The starting design was a 94-residue minibinder that laid two helices against the biotin carboxyl carrier protein of acetyl-CoA carboxylase from Bacillota.

Target sequence: MIQEIIMPKLGMMEADINLSEWFVKEGDKVEAGQELCEIESEKITNKIEAKEAGTILKILVEEDNEVPIGTVLAIMGKAGSDISKYL

Starting design: SAAKGLMKEIKPLIDEHLGKRKRLREFKRAFAGRPEIARAIEIALRTGNLANIKYNRIKKMKNPDLEEAKELKAEVIKVIKDAKEKQKKLEGLQ

Backbone model:
């Protein structure tokens, strides 16, 4: 089952949000609740956690890039899953 | 405009700054077992990220403010200098 890691709303304003750091890499196995990356605006810093266990299949947004709310940042799932639609 | 010209001058400084951030993240991983050092690196990374966020905001403006661009340039030069000093100290600890 494929899980999309999505840029969440940060605070009350609709603004592009910076992905400042990945704590994981492609191929990593992660547990539910594990911190995946740090996101930041000028006012607020937060971390995105995995909702379920899985493997990091693809990172789509590199560090130090601003993207809109709702952007798919990474794909997680069972190792070997077909992710061709994201490529 | 003078502000847009200055933003073009700042671009290569931002690129250098982002390169130094990548290097600092490598050091943060290397010093994960020494929390006082890792915390100092994390503070440096947060300060540097703010400079990049400001650059992106000002660059998107149709009529960027010249004084704000000047302040950004000074800030970027400072964070680059601070990163160089921290990296030199960290290299000495390895």
């Amino acid at each position: 089952m494929i899980q999309e890691i999505i840029m969440p709303k940060l605070g009350m304003m609709e603004a592009d949000i910076n992905l400042s750091e990945w704590f994981v890499k492609e191929g990593d196995k992660v547990e539910a609740g594990q911190e995946l990356c740090e996101i930041e605006s000028e006012k607020i810093t937060n971390k995105i956690e995995a909702k379920e266990a899985g493997t990091i299949l693809k990172i789509l947004v590199e560090e130090d890039n601003e993207v809109p709310i709702g952007t798919v940042l990474a794909i997680m799932g069972k190792a070997g899953s077909d992710i061709s639609k994201y490529l | 405009s003078a502000a847009k010209g200055l933003m073009k001058e700042i671009k290569p400084l931002i690129d250098e700054h982002l390169g130094k951030r990548k290097r600092l993240r490598e050091f943060k991983r290397a010093f994960a077992g020494r929390p006082e050092i890792a915390r100092a690196i994390e503070i440096a990374l947060r300060t540097g990220n703010l400079a990049n966020i400001k650059y992106n905001r000002i660059k998107k403006m149709k009529n960027p403010d010249l004084e704000e661009a000047k302040e950004l340039k000074a800030e970027v030069i400072k964070v680059i200098k601070d990163a160089k000093e921290k990296q030199k100290k960290l290299e000495g600890l390895q």

All structures and binding changes here came from a structure prediction model and its scoring of each variant's interface, not from measurement.

The site was strongly acidic. On binder helix 1, Leu18 packed against target Asp64, while Arg21, Arg25 and Lys28 formed salt bridges across target Asp64, Glu63 and Glu21. On helix 2, Arg46, Arg57 and Lys60 paired with target Glu38, Glu42, and Asp16 plus Glu66, respectively. Between them, binder Asn49, Leu50, Ile53 and Asn56 covered target Asn18, Glu40, Ser41, Glu42 and Glu66.

## Design 1

Changing lysine 4 to phenylalanine was expected to hurt binding. Lys4, on helix 1, had no steady target partner, so the contacts did not explain why the variant could not be placed reliably. The starting sequence remained the working design.

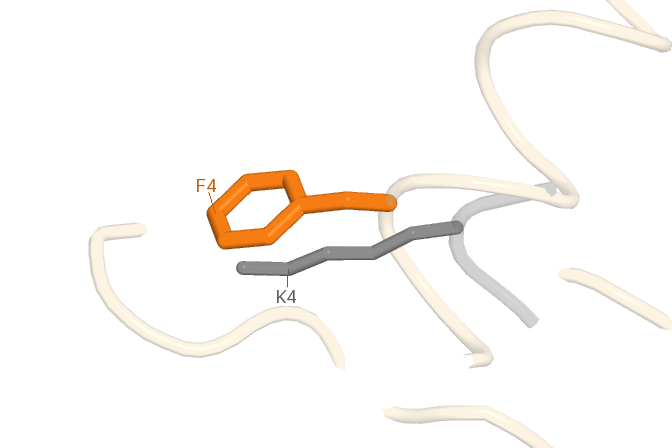
Lysine 4 to phenylalanine, with no target residue near enough to draw; close-ups show old side chains in gray, new ones in orange and target residues in blue. Here and below, any dashes link polar atoms that lie close in one sampled model; the discussion ignores those that don't recur across predictions.

## Design 2

Arginine 25 to histidine, with asparagine 52 to leucine, was far inferior by the score. Arg25 had formed salt bridges with target Glu63 and Asp64 and a hydrogen bond to the target's Ser20 backbone, whereas Asn52 only grazed the surface. No dependable pose emerged. Losing a long cation was a plausible cause, though the substitutions were not separated here.

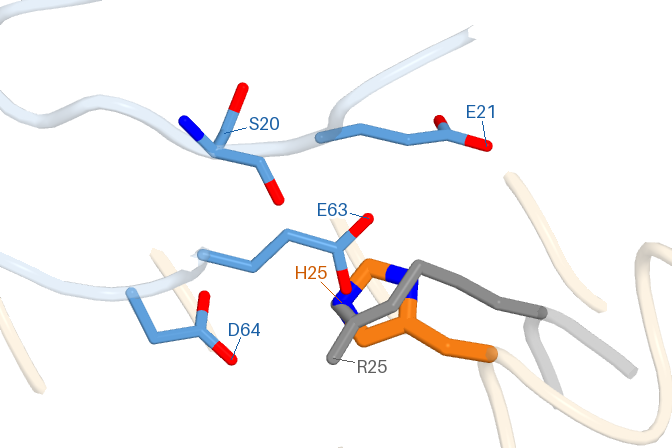
Arginine 25 to histidine, beside target Ser20, Glu21, Glu63 and Asp64.

## Design 3

Asparagine 56 to arginine was computed to be unfavorable. Either side chain rested against target Glu66, but arginine gained no salt bridge, and binder Leu50 and Ile53 lost their packing on target Glu42 and Glu40, respectively. Its bulk may have disturbed the seating of helix 2, despite the complementary charge.

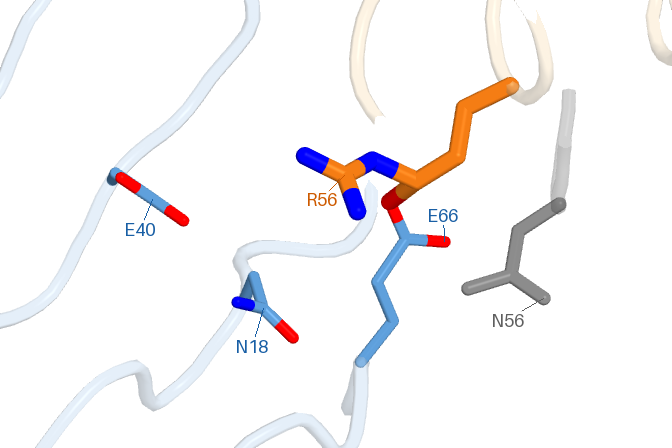
Asparagine 56 to arginine, with target Asn18, Glu40 and Glu66.

## Design 4

With arginine 25 to tyrosine and asparagine 56 to phenylalanine, the design was expected to be a much weaker binder. Its placement was uncertain. Neither ring could reproduce Arg25's salt bridges, and phenylalanine would offer target Glu66 no polar partner, so either could have contributed.

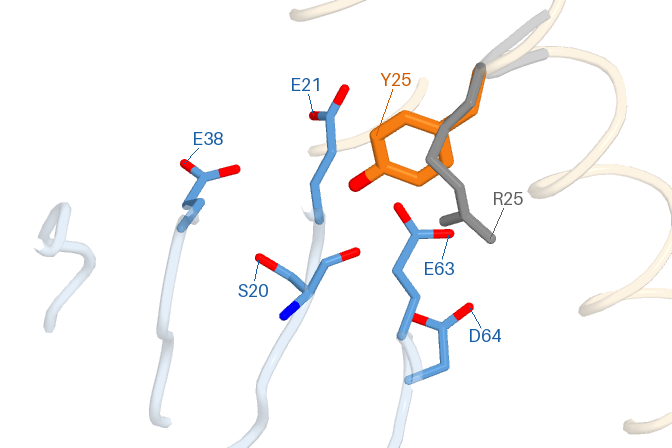
Arginine 25 to tyrosine, overlaid on the earlier pose near target Glu21, Glu63 and Asp64.

## Design 5

Arginine 21 to histidine plus isoleucine 53 to leucine was expected to help, and this became the working design. His21 gave up the salt bridge to target Asp64. Leu53 still lay against target Ser41 and Glu42, but exchanged target Asn18 and Glu40 for Glu66.

Elsewhere, binder Asn56 gained a hydrogen bond to target Glu66, Arg29 replaced Arg25 as the partner of target Glu63, and Leu18 left target Asp64. Leucine branches farther from the backbone than isoleucine and generally suits helices better, which may have improved the fit, although this pair alone could not assign credit.

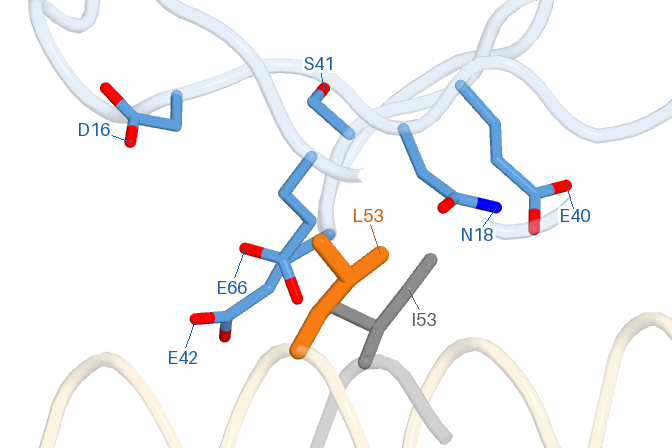
Isoleucine 53 to leucine, among target Asn18, Glu40, Ser41, Glu42 and Glu66.

## Design 6

The combination of asparagine 49 to valine and asparagine 52 to leucine was superior by the score, and both were carried forward. Asn49 had hydrogen-bonded to target Glu40; Val49 packed against that residue and target Asn18. Asn52, by then bonded to target Glu66, gave way to a leucine that brushed target Asn18 and Asp64. Exposed hydrogen bonds compete with water, so trading them for nonpolar coverage may have paid off.

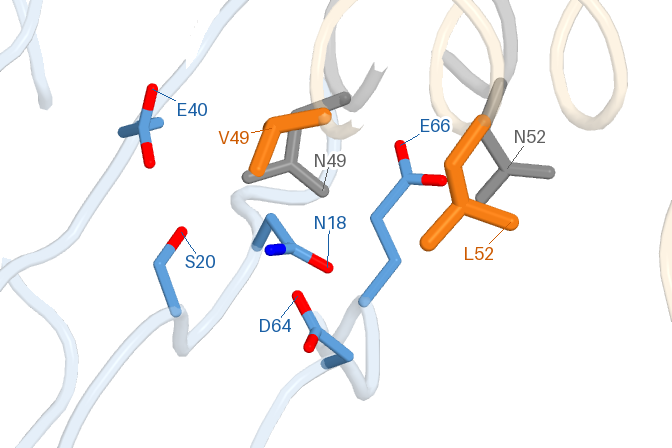
Asparagine 49 to valine and asparagine 52 to leucine, facing target Asn18, Glu40, Asp64 and Glu66.

## Design 7

Arginine 46 to threonine, with leucine 50 to arginine, was computed to be highly unfavorable. In the working design, Arg46 paired with target Glu40 and hydrogen-bonded to the backbone of target Ser41 and Glu42. Thr46 merely packed against target Glu42, Lys43 and Ile44, while Arg50 touched target Glu42 as leucine had, without a salt bridge. The binder shifted, gaining contacts through His21 and Lys22 but losing the salt bridges of Lys28 and Arg29.

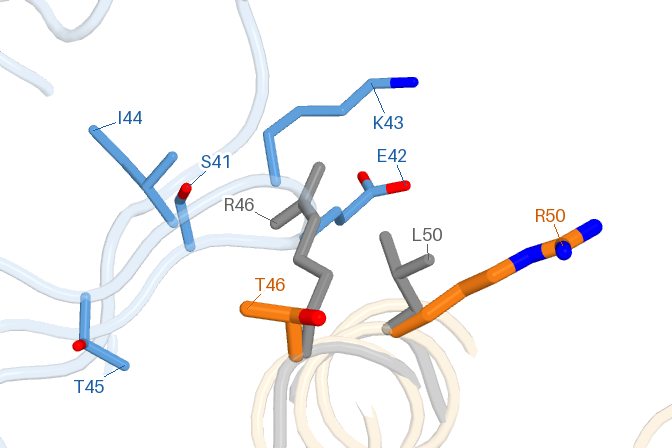
Arginine 46 to threonine and leucine 50 to arginine near target Ser41 through Thr45, with the old binder overlaid on the new pose.

## Design 8

Arginine 29 to valine and asparagine 56 to threonine were together expected to hurt badly. Arg29 had paired with target Glu63, and Asn56 had hydrogen-bonded to target Glu66. The model could not settle on a pose, perhaps because both helices traded a polar contact for a beta-branched residue, which helices tend to disfavor.

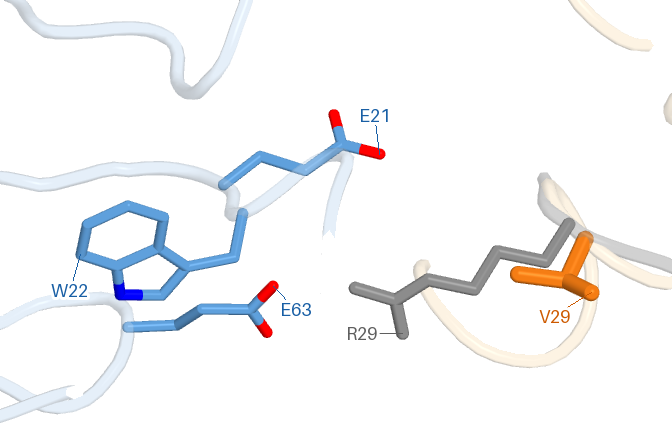
Arginine 29 to valine, overlaid on the earlier pose near target Glu21, Trp22 and Glu63.

## Design 9

Histidine 17 to methionine plus leucine 53 to tyrosine proved far inferior by the score. Binder position 17 had no steady contact either way. Tyr53 kept target Glu42 and made a backbone hydrogen bond with target Glu66, but no longer packed on target Ser41. Although binder Leu18 regained target Asp64, Arg57 lost its salt bridge to target Glu42, suggesting that the ring was too bulky for this spot.

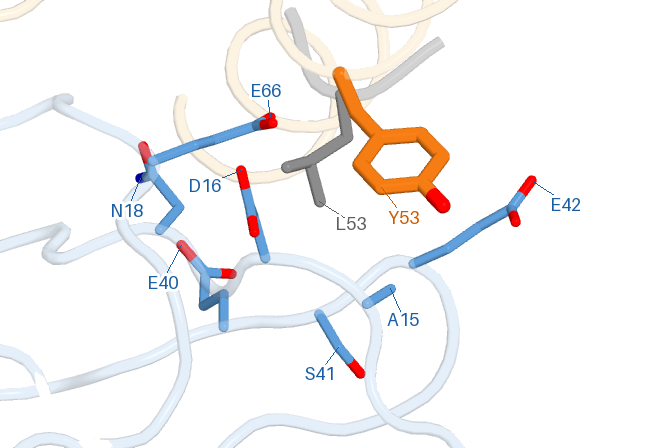
Leucine 53 to tyrosine, with target Ser41, Glu42 and Glu66.

## Design 10

Changing asparagine 56 to glutamate was expected to give a much weaker binder. A neutral amide that hydrogen-bonded to target Glu66 became a negative charge facing another. Repulsion was the likely problem, although no trustworthy pose was available to show it.

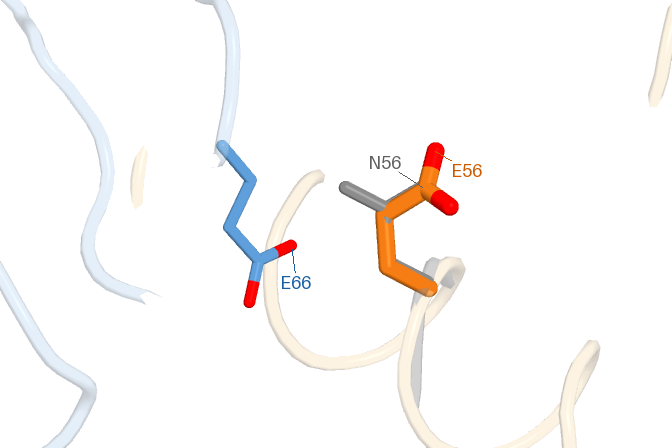
Asparagine 56 to glutamate, overlaid on the earlier pose beside target Glu66.

## Design 11

The binder's glutamate 42 to tyrosine, with lysine 60 to asparagine, was computed to be very unfavorable. Binder Glu42 had no consistent target contact, while Lys60 had paired with target Asp16. The resulting pose was uncertain. Short, neutral asparagine could not maintain that salt bridge, but an effect of the tyrosine could not be excluded.

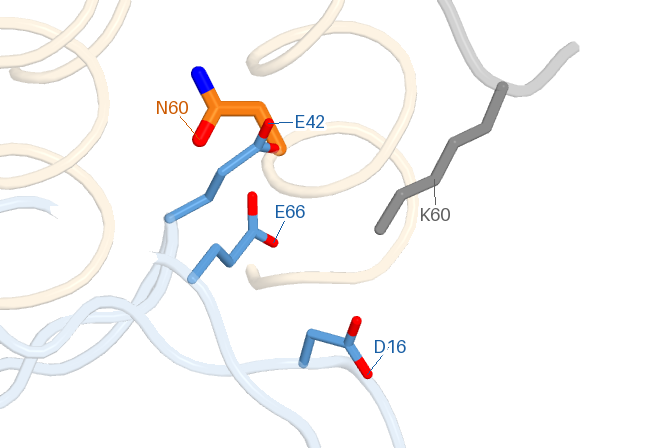
Lysine 60 to asparagine, overlaid on the earlier pose near target Asp16, Glu42 and Glu66.

## Design 12

Lysine 28 to leucine together with arginine 46 to proline was expected to hurt greatly. This removed the cations serving target Glu21 and Glu40, and left no reliable placement. Proline also lacks a backbone amide hydrogen and may have distorted helix 2.

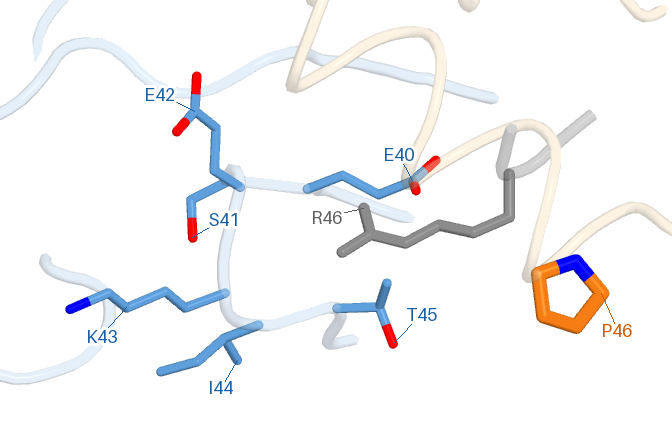
Arginine 46 to proline, overlaid on the earlier pose along target Glu40 through Thr45.

## Design 13

Lysine 54 to asparagine came out far inferior by the score. Lys54, on helix 2, had only skimmed target Glu42, so direct contacts hardly explained the loss of a clear pose. Longer-range attraction to the acidic surface, or lysine's greater preference for helices, might have mattered.

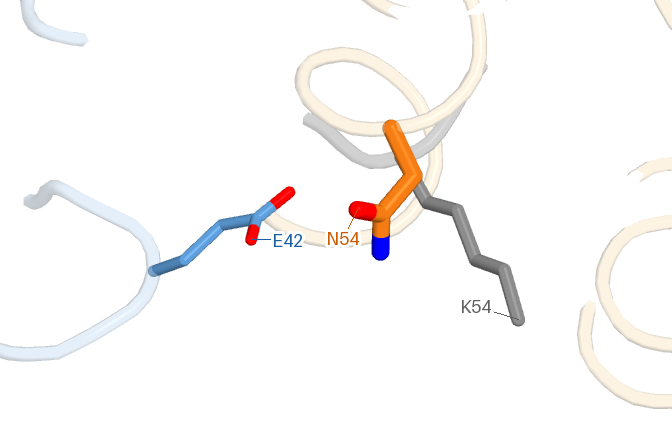
Lysine 54 to asparagine, overlaid on the earlier pose beside target Glu42.

## Design 14

With arginine 46 to leucine and asparagine 56 to glycine, a far weaker binder was expected. Neither replacement could supply the former side-chain bonds to target Glu40, Ser41, Glu42 and Glu66, and glycine may also have loosened the helix. The binding arrangement was left unresolved.

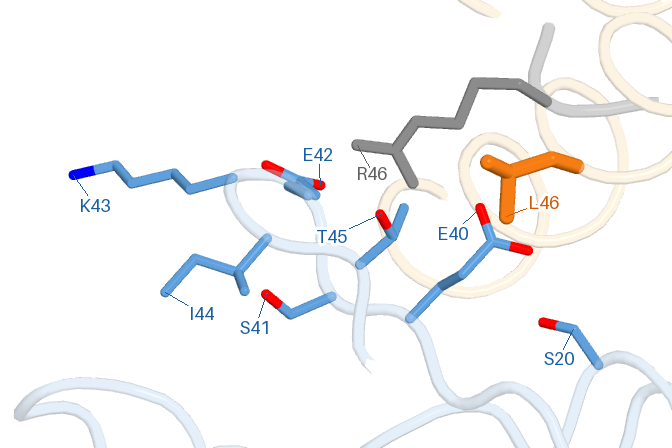
Arginine 46 to leucine, overlaid on the earlier pose near target Glu40 through Thr45.

## Design 15

Arginine 46 to methionine, on its own, was computed to be strongly unfavorable. Methionine is long and flexible, but cannot pair with target Glu40 or donate side-chain hydrogen bonds to the target backbone. No convincing pose remained, suggesting that the working design relied on arginine's charged tip.

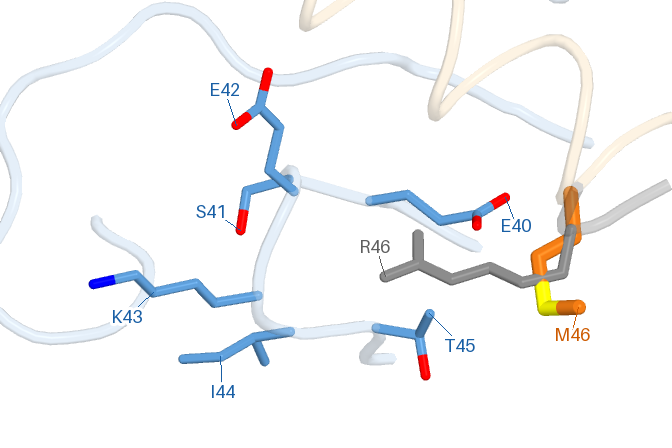
Arginine 46 to methionine, overlaid on the earlier pose along target Glu40 through Thr45.

## Design 16

Reverting histidine 21 to arginine was expected to help, and the working design took it up. His21 had by then formed a hydrogen bond to target Asp64; arginine restored packing and a salt bridge there, probably through its reach and charge. Binder Leu18 returned to target Asp64, Leu53 added target Asn18, and Arg25 took target Glu63 back from Arg29. In hindsight, design 5 had probably benefited from its leucine in spite of its histidine.

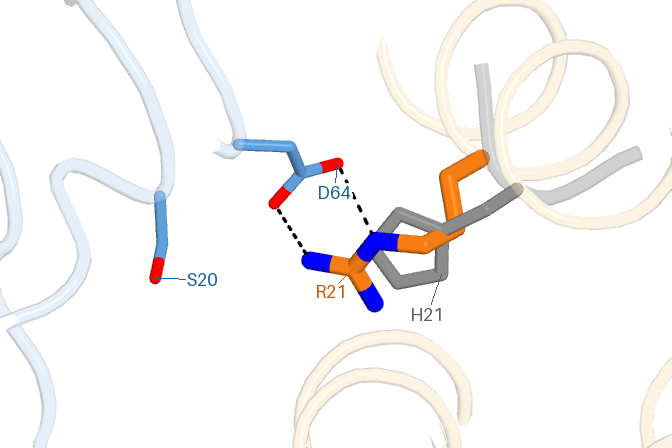
Histidine 21 to arginine, with target Ser20 and Asp64.

## Design 17

Leucine 18 to histidine plus leucine 53 to glutamine was markedly inferior by the score. Leu18 had rested on target Asp64, and Leu53 on target Asn18, Ser41, Glu42 and Glu66. The variant could not be positioned with confidence, possibly because polar groups cost more to bury at these packing sites.

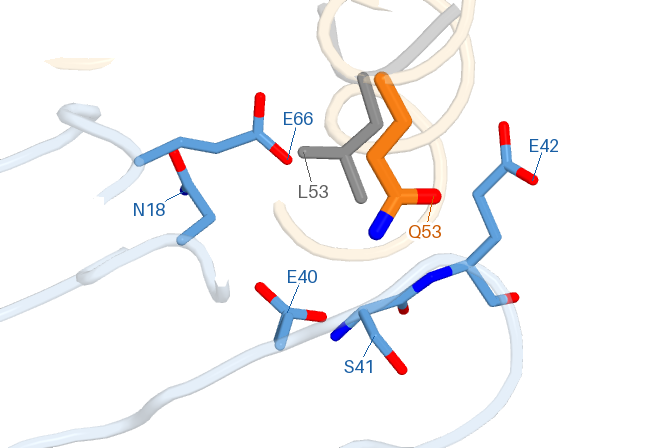
Leucine 53 to glutamine, overlaid on the earlier pose near target Asn18, Ser41, Glu42 and Glu66.

## Design 18

Arginine 25 to histidine, this time alone, was expected to hurt. His25 retained packing against target Glu21 but lost the hydrogen bond to the target's Ser20 backbone and the salt bridges to target Glu63 and Asp64. A shorter, mostly neutral side chain apparently could not span those partners.

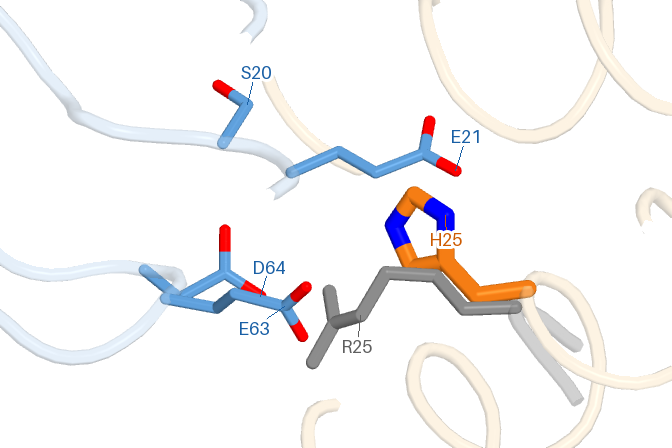
Arginine 25 to histidine, facing target Ser20, Glu21, Glu63 and Asp64.

## Design 19

Lysine 28 to arginine, with leucine 53 to serine, was computed to be very unfavorable. Arg28 paired with target Glu38 as well as Glu21, while Ser53 replaced leucine's broad packing with a hydrogen bond to target Glu66. Binder Arg21 and Arg46 gained polar contacts, but Arg57 and Lys60 lost salt bridges to target Glu42 and Glu66. The added bonds seemingly could not compensate for a poorly seated helix 2.

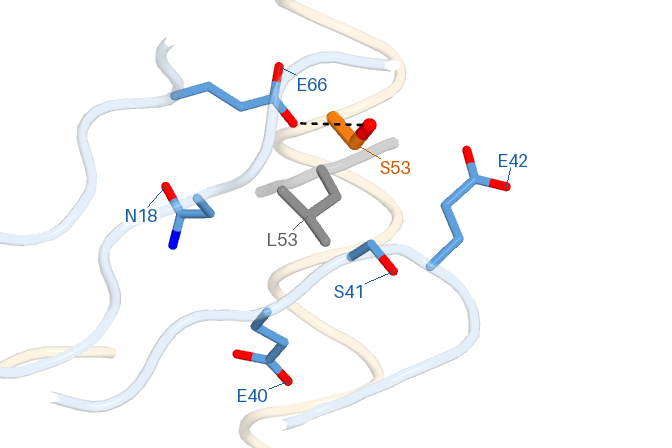
Leucine 53 to serine, among target Asn18, Glu40, Ser41, Glu42 and Glu66.

## The final design and what the predictions favored

Design 16 was the best overall and was expected to be a much stronger binder than the start. It carried asparagine 49 to valine, asparagine 52 to leucine and isoleucine 53 to leucine, and its interface was predicted with confidence.

Final sequence: SAAKGLMKEIKPLIDEHLGKRKRLREFKRAFAGRPEIARAIEIALRTGVLALLKYNRIKKMKNPDLEEAKELKAEVIKVIKDAKEKQKKLEGLQ

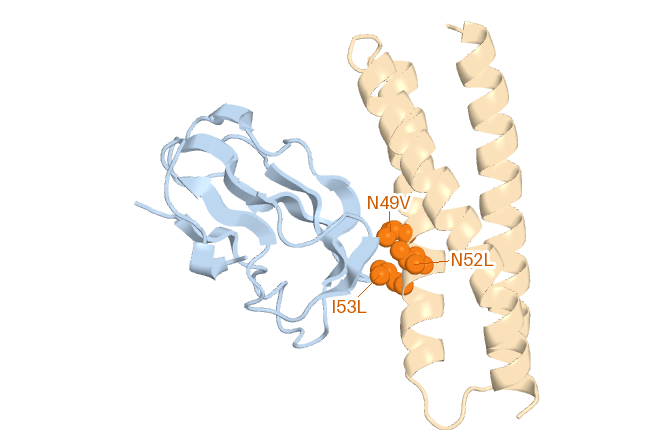
The final complex, with the target in pale blue, the binder in pale orange and side chains that differ from the start as orange spheres.

The predictions favored a compact aliphatic patch on binder helix 2: Val49 against target Glu40, Leu50 against target Glu42, Leu52 against target Asp64, and Leu53 across target Asn18, Ser41, Glu42 and Glu66. Beside it, position 56 did best as asparagine, a small, neutral hydrogen bond donor to target Glu66.

Around that patch, they favored long cations. Binder Arg21, alongside Leu18, met target Asp64, and Arg25 spanned target Ser20, Glu63 and Asp64. Lys28, Arg57 and Lys60 supplied further salt bridges, though none was tested alone. Single substitutions also argued for keeping Arg46, Lys54 and Lys4, even though they were not among the final steady contacts.

The predictions disfavored removing these positive charges, placing glutamate or arginine at position 56, and combinations that made position 53 aromatic or polar. Extra arginines were not enough by themselves: charge appeared to help where it reached a target carboxylate and left the central packing intact.